The target was an HTH hxlR-type domain-containing protein from Candidatus Kaiserbacteria, possibly just one domain of it, and the binder was an antibody Fv. All structures and binding effects here are model predictions, and experiments might show something different.

Target sequence: MPRKLPKVCTDCPMSTATKLVGDFWLLLILRALIATSPLRFTQLVELLPGISRRTLTLKLKLAEEEGLITRTEFLVHPPRVEYAITSYGKKLKPVLTAINTFANVPK

Starting design: VH: EVQLQQSGTVLARPGTSVKMSCKASGYDFKRTFAHWVKQRPGQGLEWIGSILPALGKTNYKQKFKGKAKLTAVTSASTAYMEVNSLTNEDSAVYYCTRQELTDYLDYWGQGTLVTVSA VL: DIQMTQTTSSLSASLGDRVTIGCRASQDDPDNRNWYQQKPDGAVRLLIYYTDILESGVPSRFSGSGSGTHFSLTISNLEQEDIGTYFCHQDDTPPTTFGSGTKLEIK

Residues are numbered sequentially along each chain, not by an antibody scheme. In the starting design, heavy CDR-H1 and CDR-H2 covered the target from Ala35 to Pro49, a stretch with both helix and loop residues. Heavy Phe33 lay on target Ala35 and Thr36, while heavy Arg31, Leu52 and Leu55 gathered around target Leu47. Heavy Lys57 hydrogen-bonded to the target loop.

CDR-H3 and the light chain met the target helix running through Lys93, Thr97, Asn100 and Thr101. There, heavy Asp103 and light Asp92 formed salt bridges with target Lys93. Each round began from the best design so far, called the template, and was compared with it.

## Round 1

Heavy Arg31 to Phe was computed to be strongly unfavorable. In CDR-H1, the arginine had hydrogen-bonded to the backbone of target Glu46 and rested against target Leu47 and Pro49. With phenylalanine, the antibody could not be placed reliably. A ring can cover nonpolar surface, but this one has no donor or charge to offer an acidic neighbor, which may explain the loss. The template was kept.

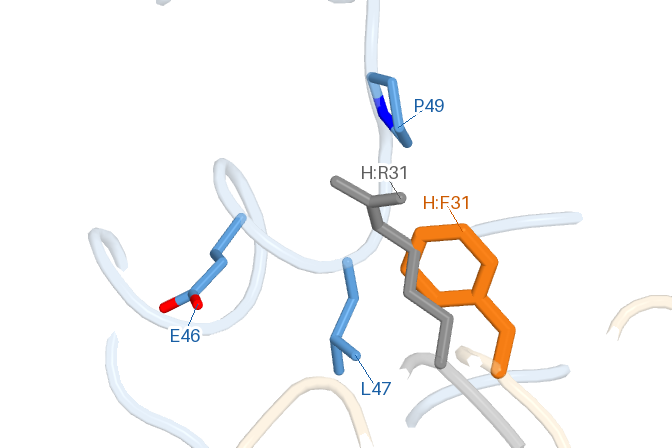
Heavy Arg31 to Phe beside target Glu46, Leu47 and Pro49, with the old side chain in gray, the new one in orange and the target residues in blue. Only one of the repeated predictions is pictured each time, with dashes for its possible hydrogen bonds; the text follows the consensus of the predictions, so the two can differ.

## Round 2

With light Pro94 to Tyr, computed binding went up sharply. Neither residue at this CDR-L3 position made lasting contact with the target, and the differences appeared in CDR-H3. Heavy Leu101 traded target Asn100 for Ala35, heavy Thr102 came against target Arg31, and heavy Asp103 lost its salt bridge to target Lys93. Replacing the rigid proline may have let the neighboring loops settle differently, though the contacts do not establish the cause. This variant became the template.

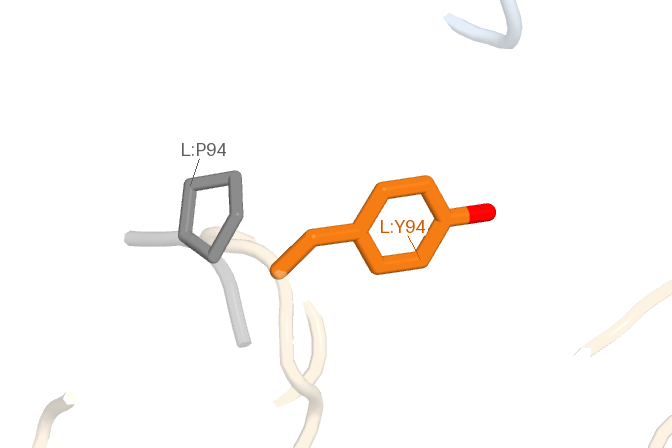
Light Pro94 to Tyr, with no target residue close enough to be drawn.

## Round 3

Heavy Ala54 to Arg and heavy Lys57 to Thr, both in CDR-H2, were together predicted to be highly damaging. Ala54 had only grazed target Glu46, whereas Lys57 had hydrogen-bonded to target Thr36 and the backbone of Pro38. The variant had no dependable binding pose. Threonine is probably too short to reach as lysine did, and arginine may have crowded the alanine's site, but the effects could not be separated. Both mutations were dropped.

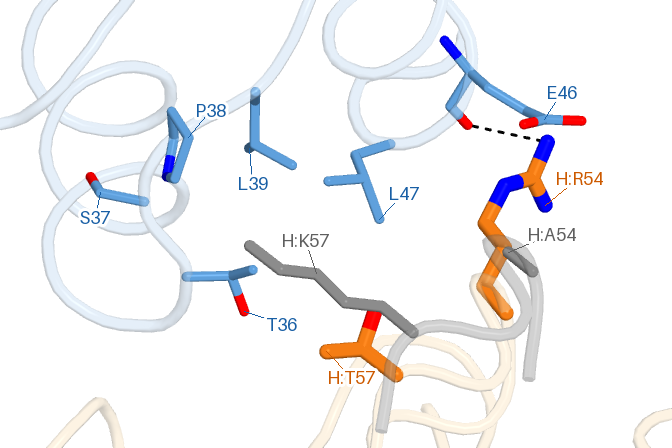
Heavy Lys57 to Thr and Ala54 to Arg, with target Thr36 through Leu39, Glu46 and Leu47.

## Round 4

The predicted effect of heavy Thr102 to Ile with light Thr96 to Gln was positive. At position 102 in CDR-H3, isoleucine kept the threonine's contacts with target Arg31, Ile34 and Ala35, and also reached Leu96. A larger, nonpolar branched side chain plausibly suited this mostly hydrophobic patch between helices. Light position 96, in CDR-L3, had no steady hold on the target before or after, but an indirect contribution could not be excluded. Both mutations entered the template.

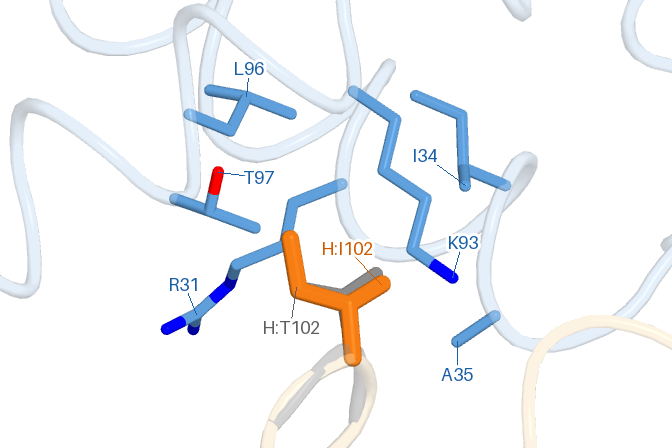
Heavy Thr102 to Ile among target Arg31, Ile34, Ala35, Lys93, Leu96 and Thr97.

## Round 5

Heavy Arg31 to Tyr sent computed binding steeply down. In this template, the arginine formed a salt bridge with target Glu46 alongside its earlier contacts. Tyrosine retained only the packing against target Leu47, and heavy Lys57 exchanged its bond to the target Pro38 backbone for contact with Leu39. As with phenylalanine, a neutral ring seemed a poor substitute for a flexible, positive side chain. The template stood.

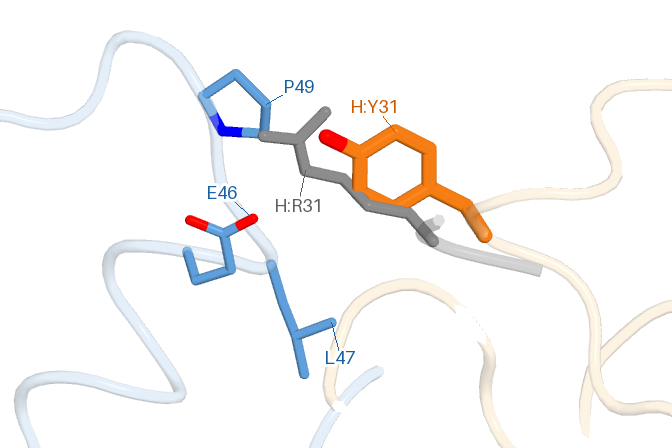
Heavy Arg31 to Tyr near target Glu46, Leu47 and Pro49.

## Round 6

Heavy Phe33 to Leu was computed to be unfavorable. The CDR-H1 ring had covered target Ala35 and Thr36, and the smaller leucine held neither. Heavy Lys57 also lost its hydrogen bonds to the target loop, and the template's salt bridge between heavy Lys30 and target Glu46 disappeared. The ring's breadth may have helped seat the surrounding polar residues. Phe33 was retained.

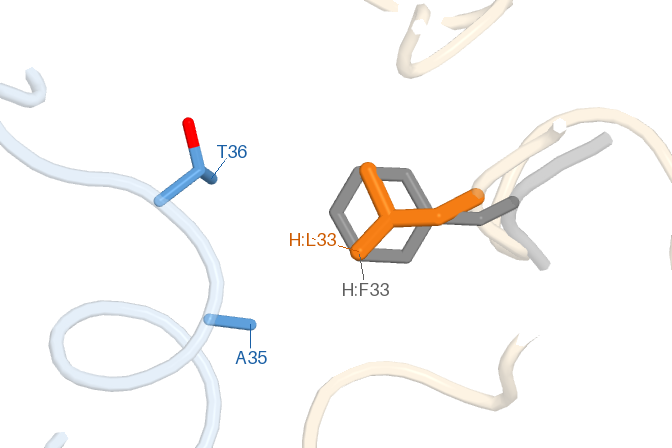
Heavy Phe33 to Leu opposite target Ala35 and Thr36.

## Round 7

For light Tyr49 to Leu with light Asp92 to Val, the predicted effect was strongly negative. Tyr49, a framework residue, had by now only brushed target Thr101 and Asn104, while Asp92 in CDR-L3 had paired with target Lys93. Neither replacement engaged the target. Heavy Asp103 took up a salt bridge with target Lys93, but heavy Leu101 left target Ala35. Lost charge, lost aromatic support or both could have been responsible. Neither mutation was kept.

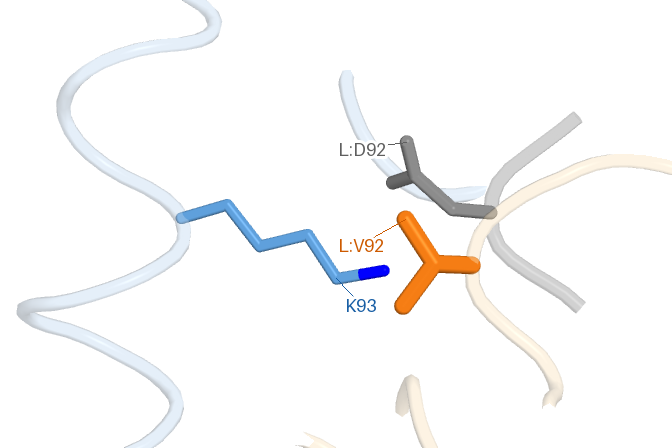
Light Asp92 to Val near target Lys93.

## Round 8

Heavy Asp103 to Gly with light Asp92 to Tyr was predicted to be tolerated, leaving computed binding about level. The CDR-H3 aspartate's hydrogen bond to target Asn100 vanished, as did the light-chain aspartate's salt bridge to target Lys93. Heavy Ile102 also slipped off target Ala35, and light Tyr50 off target Thr97.

The contacts did not explain why this cost so little. The result did suggest that losing the Asp92 salt bridge was not enough to account for round 7. The template was unchanged.

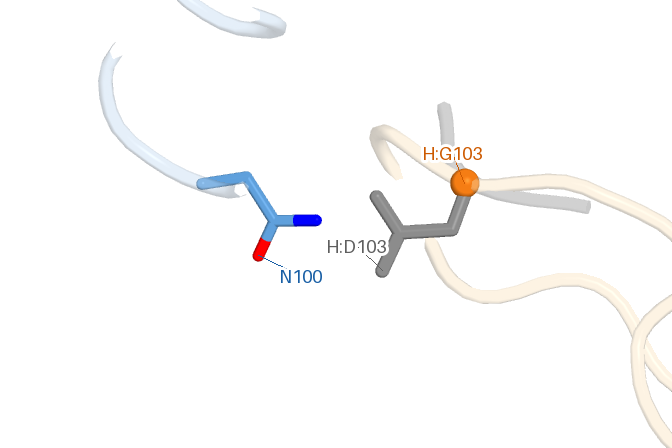
Heavy Asp103 to Gly near target Asn100.

## Round 9

Computed binding went down when heavy Arg31 to Tyr was paired with light Pro30 to Ser. Tyrosine again lost the polar links to target Glu46 and kept only Leu47. Light position 30, in CDR-L1, stayed clear of the target, yet CDR-H3 gained contact with target Asn100 and lost some with Ile34 and Ala35. The decline was milder than with tyrosine alone, so serine may have compensated indirectly. The pair was set aside.

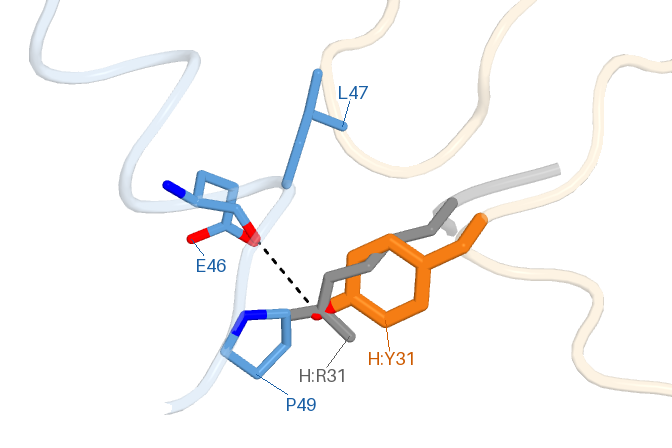
Heavy Arg31 to Tyr with target Glu46, Leu47 and Pro49.

## Round 10

Heavy Arg31 to Gly and light Ile53 to Leu were jointly computed to be very unfavorable. Glycine removed the side chain that had spanned target Glu46, Leu47 and Pro49, and leucine reshaped the CDR-L2 residue that had lain on target Thr101. No convincing pose emerged. Earlier rounds made the missing arginine the likelier cause, although the leucine was not tested alone. The template stayed as it was.

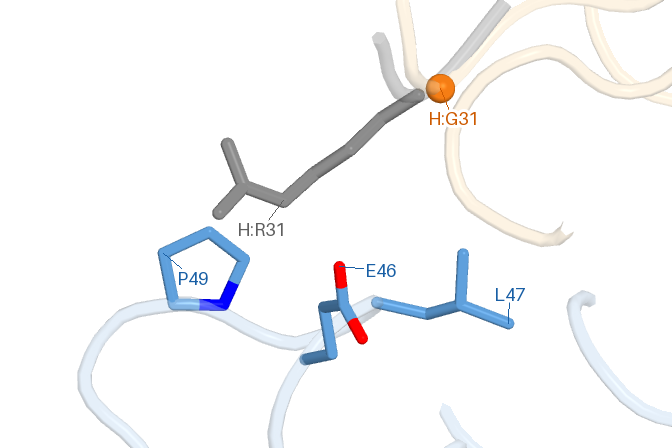
Heavy Arg31 to Gly facing target Glu46, Leu47 and Pro49.

## Round 11

The combination of heavy Leu52 to Tyr and heavy Leu55 to Ile was predicted to be severely damaging. In CDR-H2, Tyr52 still met target Leu47, but Ile55 kept only target Gln43 and Glu46 and no longer reached Leu47. Heavy Arg31 lost target Leu47 too, and heavy Lys30 lost its salt bridge. Added bulk or altered branching probably disturbed a closely fitted cluster around the target leucine. Both heavy-chain leucines were retained.

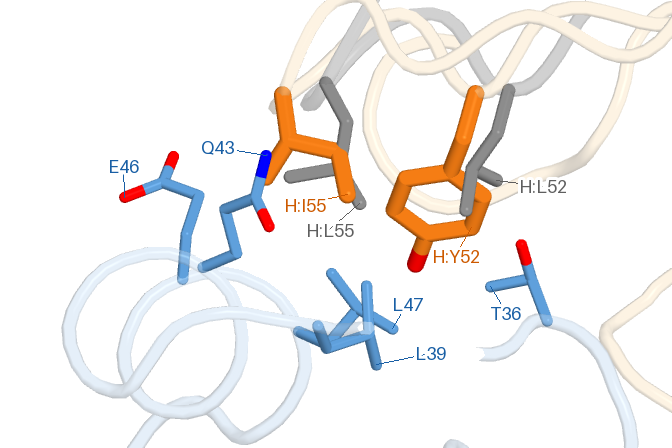
Heavy Leu55 to Ile and Leu52 to Tyr, with target Thr36, Leu39, Gln43, Glu46 and Leu47.

## Round 12

Heavy Phe33 to Gly with heavy Leu55 to Trp brought computed binding far down. Phe33 had covered target Ala35 and Thr36, and Leu55 had fitted against target Gln43, Glu46 and Leu47. The variant's position on the target was uncertain. Glycine presumably left a gap, in line with round 6, while tryptophan may have been the wrong shape for the leucine's site. Neither was carried forward.

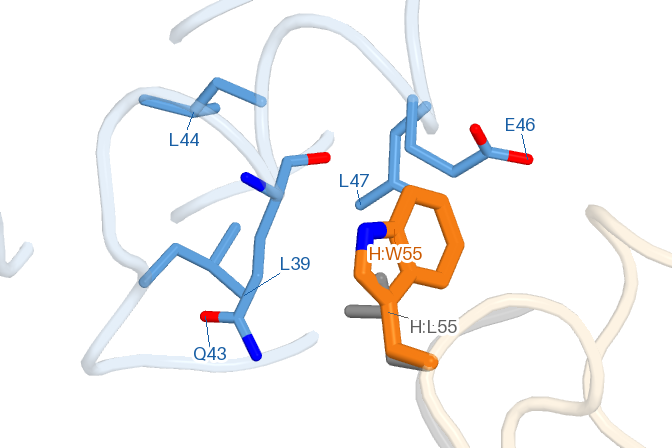
Heavy Leu55 to Trp, laid onto the earlier design's pose, with target Leu39, Gln43, Leu44, Glu46 and Leu47.

## Round 13

Heavy Leu101 to Tyr had a large negative predicted effect. The CDR-H3 leucine had touched target Arg31 and Ala35, but tyrosine kept only Arg31. Heavy Phe33 also lost target Ala35, and heavy Ile102 lost target Ile34. The longer ring may have pushed its neighbors off this nonpolar patch. Added polar links, from heavy Asp103 to target Lys93 and heavy Tyr104 to target Asn100, evidently did not compensate. Leu101 stayed.

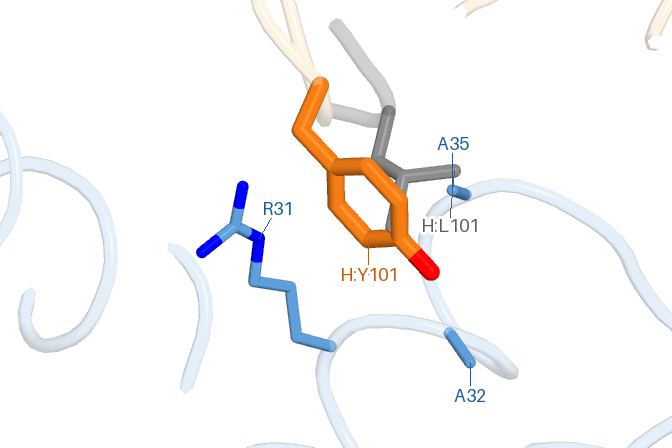
Heavy Leu101 to Tyr against target Arg31, Ala32 and Ala35.

## Round 14

Light Asp31 to Ala together with light Asp91 to Glu was predicted to be advantageous. In CDR-L1, alanine gave up the aspartate's contact with target Pro94. In CDR-L3, Asp91 had made no consistent contact, whereas glutamate formed a salt bridge with target Lys93. Its extra methylene probably supplied the reach, though removing a charge beside the target proline might also have helped. The pair was adopted into the template.

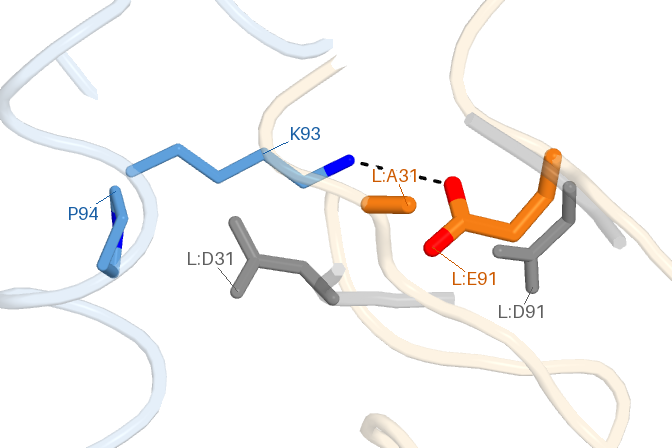
Light Asp91 to Glu and Asp31 to Ala, with target Lys93 and Pro94.

## Round 15

On the updated template, heavy Arg31 to Tyr was computed to be unfavorable. This time the ring preserved packing on both target Leu47 and Pro49, but the salt bridge and backbone hydrogen bond to target Glu46 were gone. Heavy Lys57 again released the target Pro38 backbone. Matching the arginine's nonpolar contacts was apparently insufficient, and the template was kept.

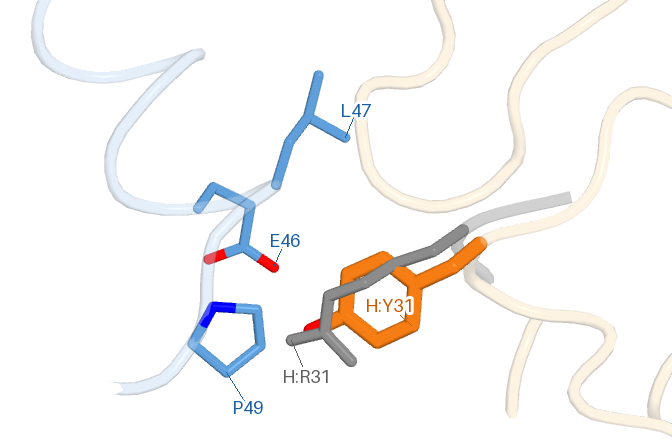
Heavy Arg31 to Tyr alongside target Glu46, Leu47 and Pro49.

## Round 16

The predicted effect was negative for heavy Arg31 to Tyr combined with light Ile53 to Asn. Here tyrosine reproduced even the hydrogen bond to the target Glu46 backbone, leaving the salt bridge as the only arginine contact it lacked. That pointed toward charge as the missing ingredient. Light Asn53 merely skimmed target Thr101, where isoleucine had packed, yet the outcome resembled that of tyrosine alone. Both mutations were discarded.

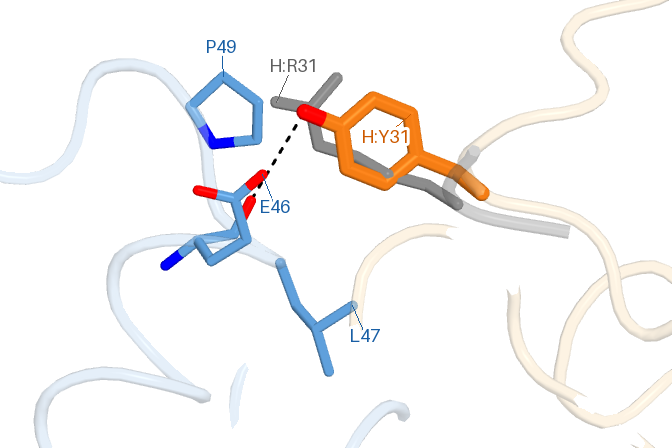
Heavy Arg31 to Tyr next to target Glu46, Leu47 and Pro49.

## Round 17

With heavy Arg31 to Tyr and light Asn32 to Asp, computed binding went down substantially. Tyrosine lay on target Leu47 and Pro49 without bonding to Glu46. In CDR-L1, Asp32 turned the asparagine's glancing contact with target Lys93 into a salt bridge, but the pair fared worse than tyrosine alone. With light Glu91 and Asp92 already at that lysine, another carboxylate may have added more repulsion than attraction. The template remained.

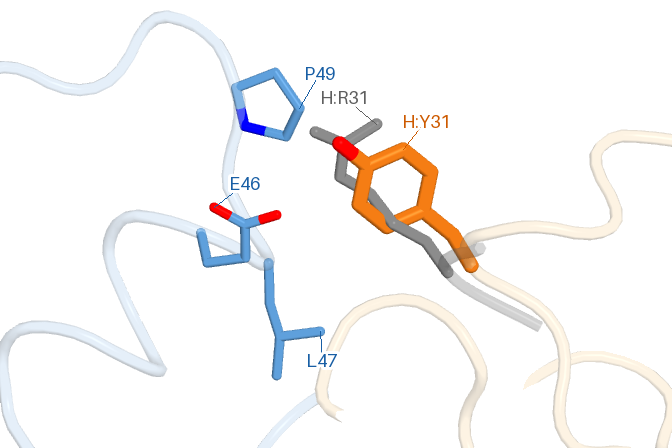
Heavy Arg31 to Tyr shown with target Glu46, Leu47 and Pro49.

## Round 18

Heavy Arg31 to Tyr plus light Pro30 to Asp was predicted to be very damaging. Tyrosine held target Leu47 and the Glu46 backbone but lost Pro49 and the salt bridge. Light Asp30, like the proline, did not engage the target. Heavy Leu101 shifted from target Ala35 to Asn100, and heavy Ile102 left target Ile34. Similar shifts had accompanied serine in round 9, so they did not explain the steeper fall, though the added negative charge might. The pair was rejected.

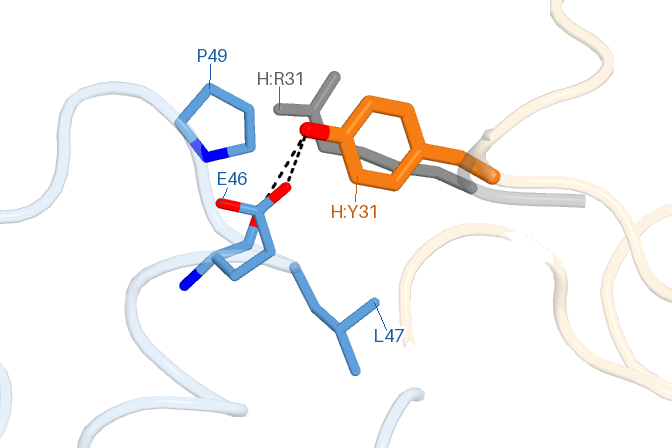
Heavy Arg31 to Tyr in the vicinity of target Glu46, Leu47 and Pro49.

## The final design and what the predictions favor

The best design was the template from round 14. It carried heavy Thr102 to Ile and, on the light chain, Asp31 to Ala, Asp91 to Glu, Pro94 to Tyr and Thr96 to Gln. Its computed binding was far above that of the starting design, and its interface was predicted with confidence.

Final design: VH: EVQLQQSGTVLARPGTSVKMSCKASGYDFKRTFAHWVKQRPGQGLEWIGSILPALGKTNYKQKFKGKAKLTAVTSASTAYMEVNSLTNEDSAVYYCTRQELIDYLDYWGQGTLVTVSA VL: DIQMTQTTSSLSASLGDRVTIGCRASQDDPANRNWYQQKPDGAVRLLIYYTDILESGVPSRFSGSGSGTHFSLTISNLEQEDIGTYFCHQEDTYPQTFGSGTKLEIK

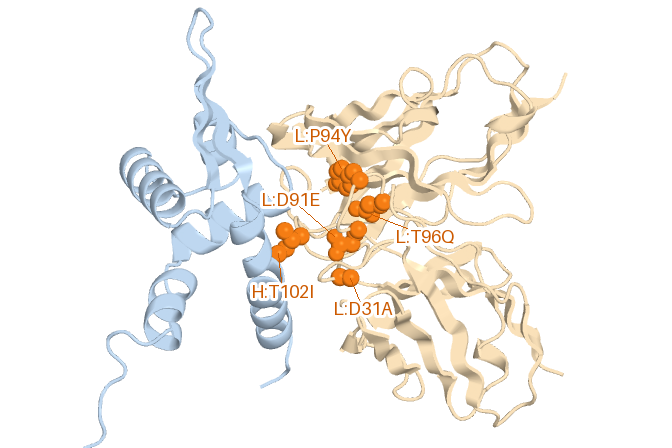
The whole final complex, with the target in pale blue, the binder in pale orange and the side chains that differ from the start as orange spheres.

The predictions favor positive side chains at target Glu46, supplied by heavy Lys30 and especially Arg31, whose long stem also covers target Leu47 and Pro49. They favor keeping heavy Leu52 and Leu55 around target Leu47, and a long donor such as heavy Lys57 at the target loop, although these were only changed in pairs. The target patch around Arg31, Ile34, Ala35 and Leu96 appears to want close nonpolar packing, with an aromatic ring at heavy 33 and aliphatic side chains at heavy 101 and 102.

At target Lys93, the favored design offers an acid with enough reach, light Glu91, beside light Asp92. Heavy Asp103 and Tyr104 bond to target Asn100, and light Tyr50 and Ile53 rest on target Thr97 and Thr101, though both aspartates could be replaced together at little predicted cost. Tyrosine is favored over proline at light 94, despite having no direct contact.

The predictions argue against neutral residues at heavy 31, smaller ones at heavy 33, extra bulk at heavy 101 or around target Leu47, and probably further acids in CDR-L1. An added salt bridge did not reliably raise computed binding when other parts of the interface gave way.